Mutating a minibinder against a DUF1830 domain-containing protein

The target is a DUF1830 domain-containing protein from Synechococcaceae.

Target sequence: MTTGTCLYRNTSNQIVILRCIGPETFFQEKVVFPFEDWLFRCPPRSRVDIWTHGLTGAEQLDSINAEDLLLPAEVVPPGGG

Starting binder sequence: SPSPFAFKMHDAVIYMFEQIRKGRPVTFASVAREVPGITREELRRIVKEILEQIREAGLYSRGYRELARIAERLLKEVQ

Here is the predicted structure of the unmutated complex.
Amino acid sequence: MTTGTCLYRNTSNQIVILRCIGPETFFQEKVVFPFEDWLFRCPPRSRVDIWTHGLTGAEQLDSINAEDLLLPAEVVPPGGG
Amino acid sequence: SPSPFAFKMHDAVIYMFEQIRKGRPVTFASVAREVPGITREELRRIVKEILEQIREAGLYSRGYRELARIAERLLKEVQ
Repeated sequence: MTTGTCLYRNTSNQIVILRCIGPETFFQEKVVFPFEDWLFRCPPRSRVDIWTHGLTGAEQLDSINAEDLLLPAEVVPPGGG
Repeated sequence: SPSPFAFKMHDAVIYMFEQIRKGRPVTFASVAREVPGITREELRRIVKEILEQIREAGLYSRGYRELARIAERLLKEVQ
């Protein structure tokens, strides 16, 4: 499976839940704090859904193609993958 | 839809930040009242994740320092 390194930046004051869903049952889930980054690996054809847990229950805030979050190989930090 | 664990972590961290603003203590019992069904093992996982995220991102603001202190105390409580 081909993978790339993605960076998600939470530019809000909300705590969000990210779900990365990709081919061949690829799946990751992460709670991201306000104004924090999440550096992760996934297949480029993955989708990243952004959720919150509001007063009325689960709410999806956005859906992003992982390809739009890819870092170029020369930018990827050492030891982070 | 997010996992039950992800919702519990989301709600627990919001609760902890609220208690920091109010100057109120946080214990397993108080988290359990706010986050129905949370177990000691789940809270242990959550506080470890909080500490890891703070360390990795270098979050040094007062709010995050207080969150780290709460997480460390909870970790001792639920170990």

All structures and binding effects here are predicted by a model, and none is an experimental result.

Problem: What does F17L, in the binder's first helix, do to the starting design?

Solution: Predicted binding is about the same, so the starting design stays. F17 rests against target I15, which the smaller leucine only grazes. That contact appears to contribute little.

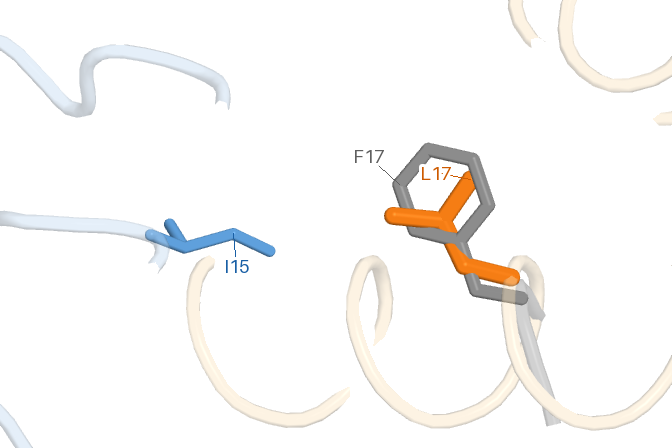
F17L beside target I15, with the old side chain gray, the new one orange and target residues blue. Throughout, dashed lines are the polar contacts of just the one model drawn; the text counts only contacts that most of the models share.

Problem: How does a variant with A6K in helix 1 and Q53M in helix 3 fare?

Solution: It ranks far lower, and the model cannot place it confidently. A6 sat against target I17 and E29, where a long lysine may not fit. Q53 touched target K30, F33 and E36 and hydrogen-bonded to the V31 backbone, which methionine's side chain cannot do. Either mutation could be responsible.

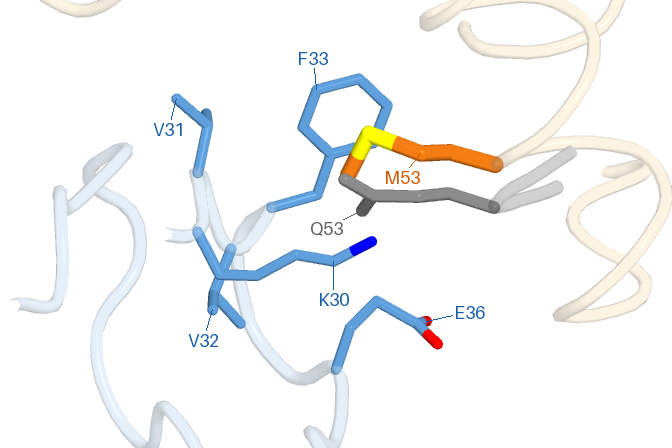
Q53M near target K30, V31, F33 and E36.

Problem: What follows from P2L in the opening loop and I50V in helix 3?

Solution: The predicted loss is large, with no reliable pose. P2 nestled against target I17, R19 and W51, and I50 against target F33. Leucine gives up proline's rigid ring and valine shortens a nonpolar side chain, so either patch may suffer.

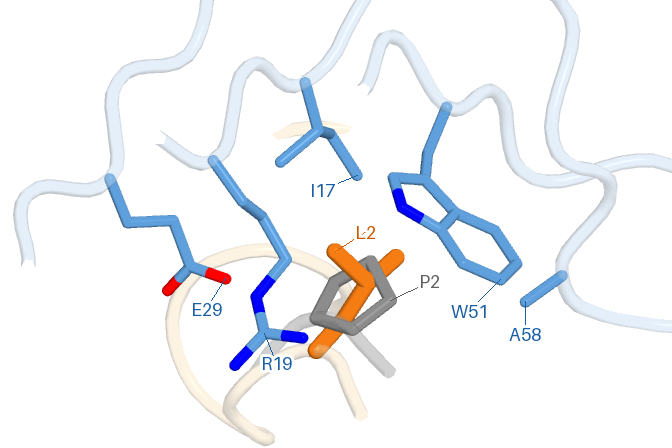
P2L near target I17, R19 and W51.

Problem: What happens with F7L in helix 1?

Solution: This variant comes out ahead in the prediction and becomes the best design so far. F7 touched target I17, H53 and A58, while leucine keeps only H53. However, binder S1 now reaches target W51, and binder P2 reaches target A58. The smaller side chain may let the opening loop settle closer.

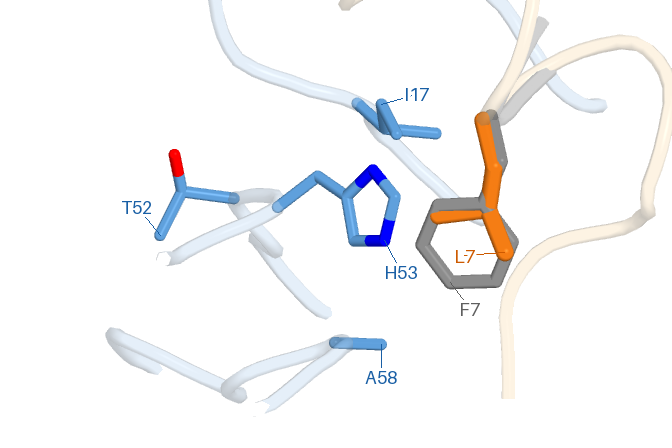
F7L near target I17, H53 and A58.

Problem: With F7L in place, what do P2A and the helix 4 mutation L67I do?

Solution: Predicted binding is much weaker, and the pose is uncertain. Alanine offers less surface than P2 did to target I17, R19, W51 and A58. L67 only brushed target F33, but isoleucine, branched near the backbone, could disturb its helix.

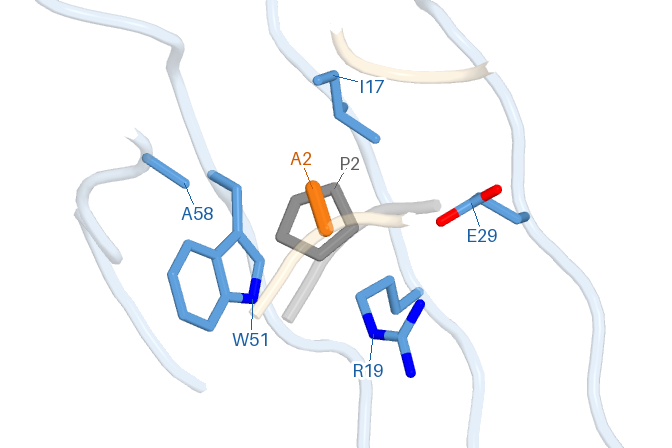
P2A, laid onto the earlier design's pose, near target I17, R19, W51 and A58.

Problem: How do E42D and R45E, both in helix 3, compare with the best design so far?

Solution: The pair ranks higher and is carried forward. Neither position touches the target steadily before or after, and binder Y64 loses its hydrogen bond to the target's P34 backbone. The binder becomes more negative, but the contacts do not explain the gain.

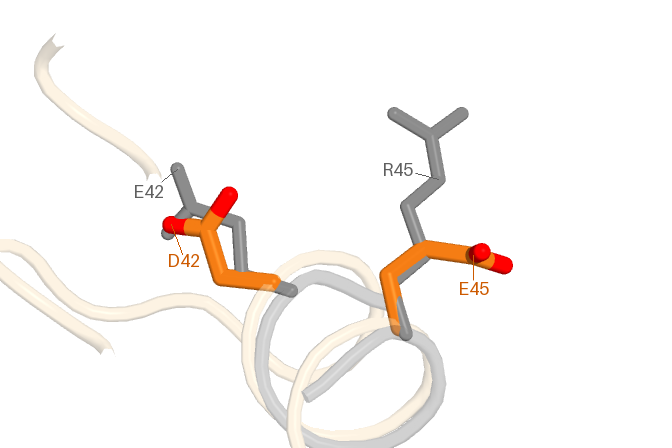
E42D and R45E, with no target residue close enough to draw.

Problem: What is the effect of D11P with I14V in helix 1?

Solution: The variant falls far behind in the prediction and has no dependable pose. D11 lay against target H53 and hydrogen-bonded to it, while I14 touched target I15. Proline cannot make that side-chain bond and tends to break helices, making it the likelier, though unproven, cause.

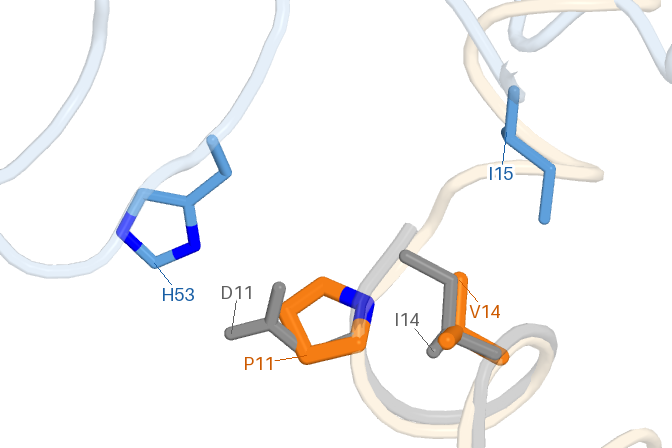
D11P and I14V, laid onto the earlier design's pose, near target H53 and I15.

Problem: How does H10Y in helix 1 fare?

Solution: It brings a predicted loss. H10 hydrogen-bonded to target T52 and to the backbone at I15 and H53. Tyrosine still touches target I15, I17 and H53 and lies against T52, but keeps only the bond to I15. The site seems to suit histidine's compact ring, which can both donate and accept hydrogen bonds.

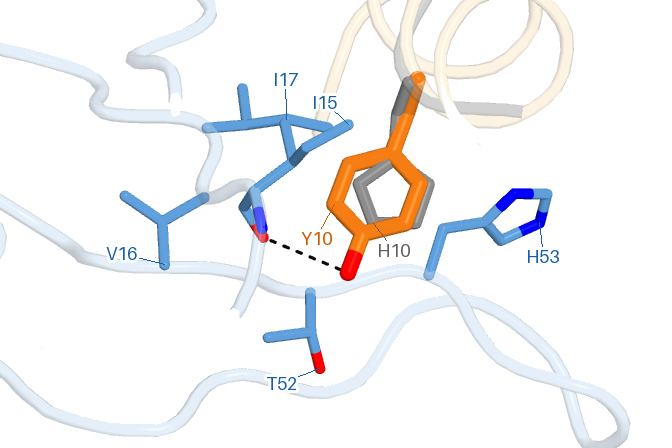
H10Y among target I15, I17, T52 and H53.

Problem: What do I14A in helix 1 and G58A in helix 3 do together?

Solution: Predicted binding is stronger, and both are kept. A14 only skims target I15, which I14 pressed against, and binder position 58 has no steady contact either way. Binder F17 gains target P34, while Q53 exchanges target K30 for E36 and adds a bond to the F33 backbone. Binder H10 loses its bond to target I15, and binder L59 leaves target E36. Alanine favors helices, which may help at either position.

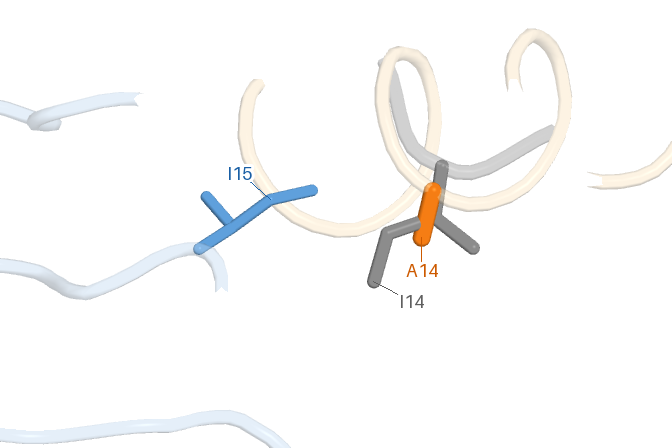
I14A beside target I15.

Problem: What comes of Q53I and A57Y in helix 3?

Solution: The variant ranks lower. Tyrosine meets target E36 more fully than A57 did, and isoleucine keeps contact with target F33 and E36. But Q53's hydrogen bonds to the target backbone at V31 and F33 disappear, and extra packing apparently does not replace them.

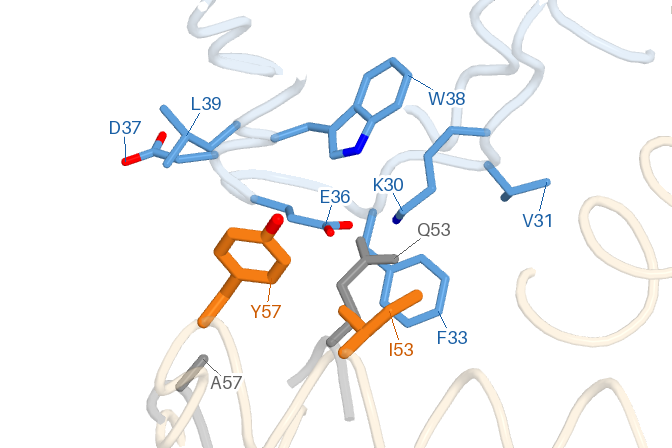
Q53I and A57Y near target V31, F33 and E36.

Problem: How does the binder respond to M9F and D11S in helix 1?

Solution: It comes out behind in the prediction. Like methionine, F9 touches target V31 and F33. Serine keeps D11's hydrogen bond to target H53 but not its packing. Binder F17 also loses target P34, and binder Q53 loses target E36. Despite new contacts elsewhere, the stiffer ring or shorter serine may worsen the fit.

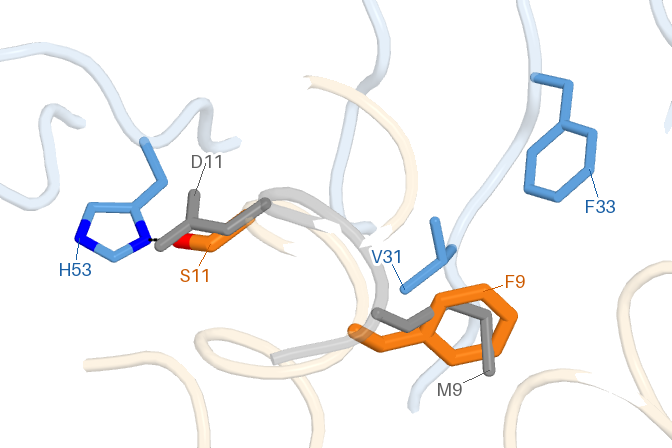
M9F and D11S near target V31, F33 and H53.

Problem: What does S1E do at the binder's tip?

Solution: The ranking barely moves, so serine stays. Glutamate adds contact with target W51 and keeps the hydrogen bond to target R19. That bond uses the binder's backbone, which may explain the tolerance.

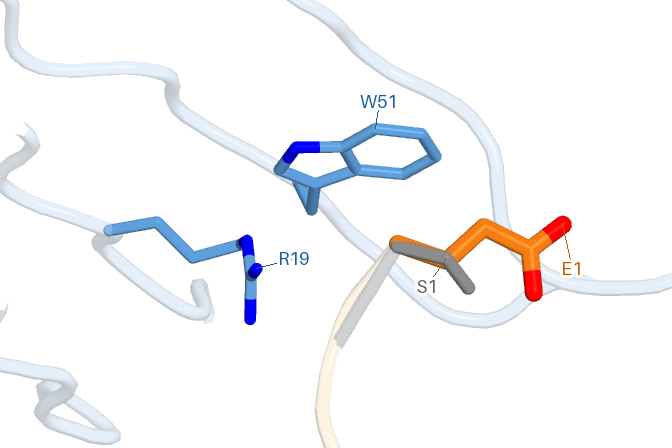
S1E near target R19 and W51.

Problem: What happens when helix 1 takes D11Y and V13F?

Solution: A large predicted loss follows, without a trustworthy pose. D11 bonded to target H53, and V13 fitted against target I15 and F33. Either bulky ring could crowd this face of the helix.

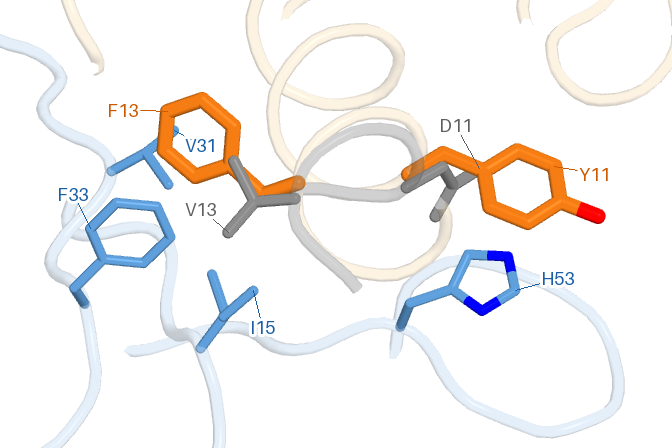
D11Y and V13F, laid onto the earlier design's pose, near target I15, F33 and H53.

Problem: How does P2A fare alongside A57G in helix 3?

Solution: Predicted binding is weaker. Of proline's target partners, I17, R19, W51 and A58, alanine retains only I17. Binder position 57 still just grazes target E36. Lost loop packing is a plausible cause, though glycine may also loosen the helix.

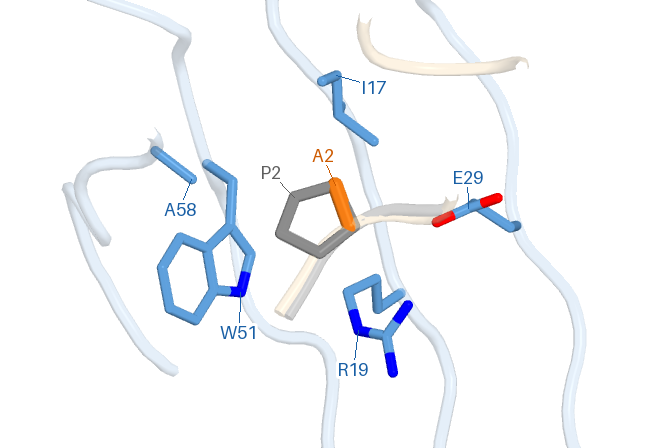
P2A near target I17, R19, W51 and A58.

Problem: What is the result of combining S1Q and H10F?

Solution: The variant ranks much lower. Q1 keeps the backbone bond to target R19. Phenylalanine touches target I15, V16, I17, T52 and H53 but cannot make histidine's hydrogen bonds to the last two. Binder P2, A6 and L7 each lose a contact too, suggesting that the ring displaces its neighbors.

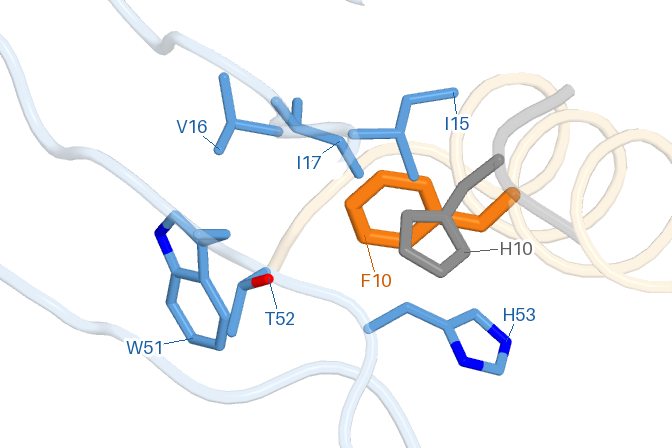
H10F among target I15, V16, I17, T52 and H53.

Problem: What do P2W and Q53I do together?

Solution: They land far behind in the prediction, with no convincing pose. Tryptophan may be too large for proline's place by target I17, R19 and W51, and isoleucine cannot make Q53's bonds to the target backbone.

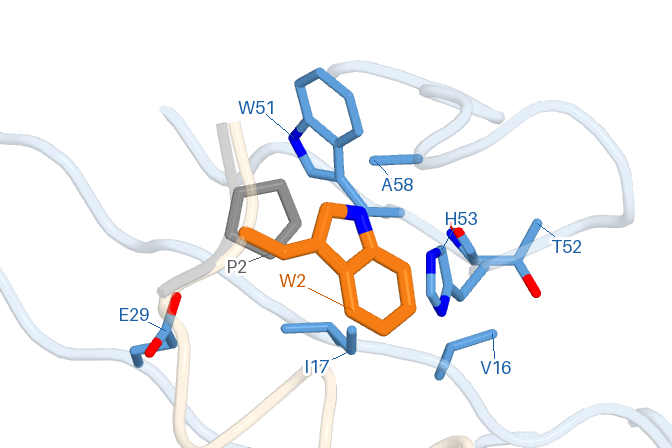
P2W, laid onto the earlier design's pose, near target I17, W51 and A58.

Problem: How do M9V and H10I fare in helix 1?

Solution: Predicted binding is far weaker. Valine keeps target V31 but no longer reaches F33. Isoleucine retains histidine's packing without its bonds to target T52 and H53, and binder A6, L7 and D11 also lose contacts. Both mutations may contribute.

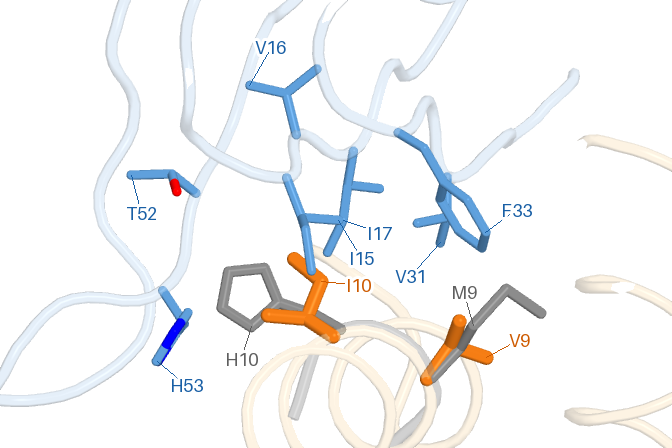
M9V and H10I near target I15, I17, V31, F33, T52 and H53.

Problem: What does S1Q do alone?

Solution: The prediction is essentially unchanged, and serine stays. Glutamine keeps the backbone bond to target R19 and adds contact with target W51. This points to H10F as the source of the large loss when the two were paired.

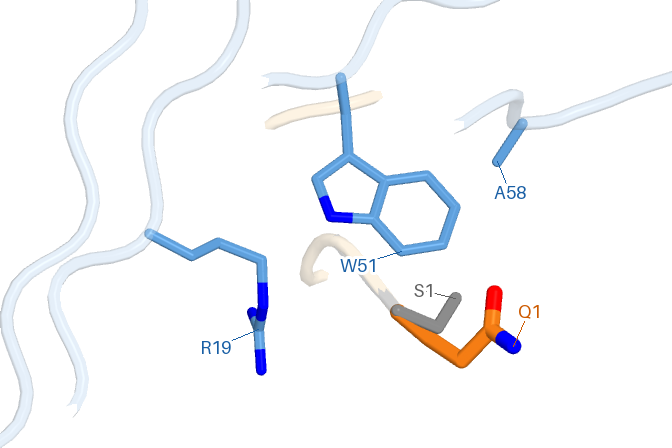
S1Q near target R19 and W51.

Problem: What is the effect of H10Y with Q53Y?

Solution: The pair ranks lower. Y10 bonds to the target's I15 backbone but again loses the bonds to T52 and H53. Y53 spreads across target K30, V32, F33 and E36, trading glutamine's backbone bonds at V31 and F33 for one at D37. H10Y ranked lower alone earlier, so Q53Y's own effect is unclear.

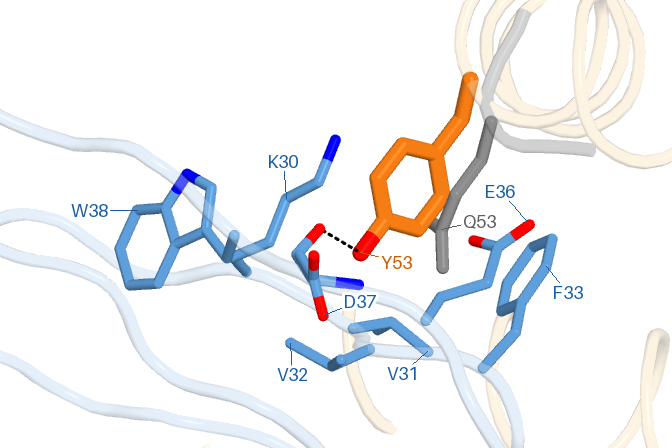
Q53Y near target K30, V31, V32, F33, E36 and D37.

The best design overall carries F7L, I14A, E42D, R45E and G58A. It ranks far higher than the start, with a confidently predicted interface.

Final binder sequence: SPSPFALKMHDAVAYMFEQIRKGRPVTFASVAREVPGITREDLREIVKEILEQIREAALYSRGYRELARIAERLLKEVQ

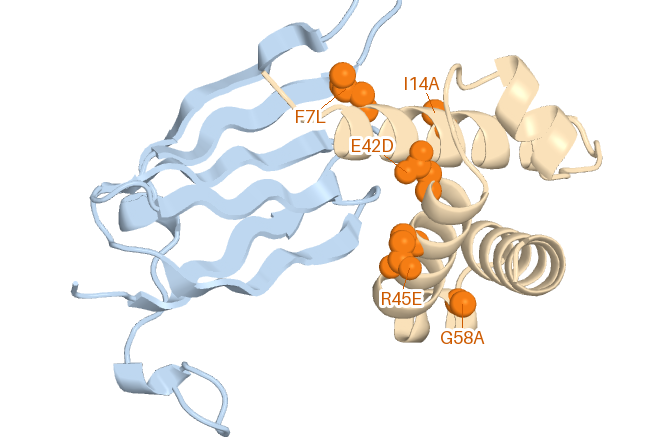
The final complex, with the target pale blue, the binder pale orange and side chains that differ from the start as orange spheres.

The predictions favor compact polar side chains at the hydrogen-bonding positions: binder H10 against target T52 and H53, binder D11 against target H53, and binder Q53 along the target backbone at V31 and F33. Every variant replacing one of these ranks lower, although most carry a second mutation. Binder S3 also bonds to target E29, and binder E49 forms a salt bridge with target K30, but neither was varied.

Around them, the predictions favor modest nonpolar side chains: binder P2 against target I17, R19 and W51, binder A6 against target I17, and binder M9, V13 and I50 around target F33. Leucine is preferred to phenylalanine at binder position 7, while positions 1 and 17 tolerate the changes tried. The predictions weigh against replacing P2, putting proline within helix 1, and giving up the central hydrogen bonds for bulkier or greasier side chains.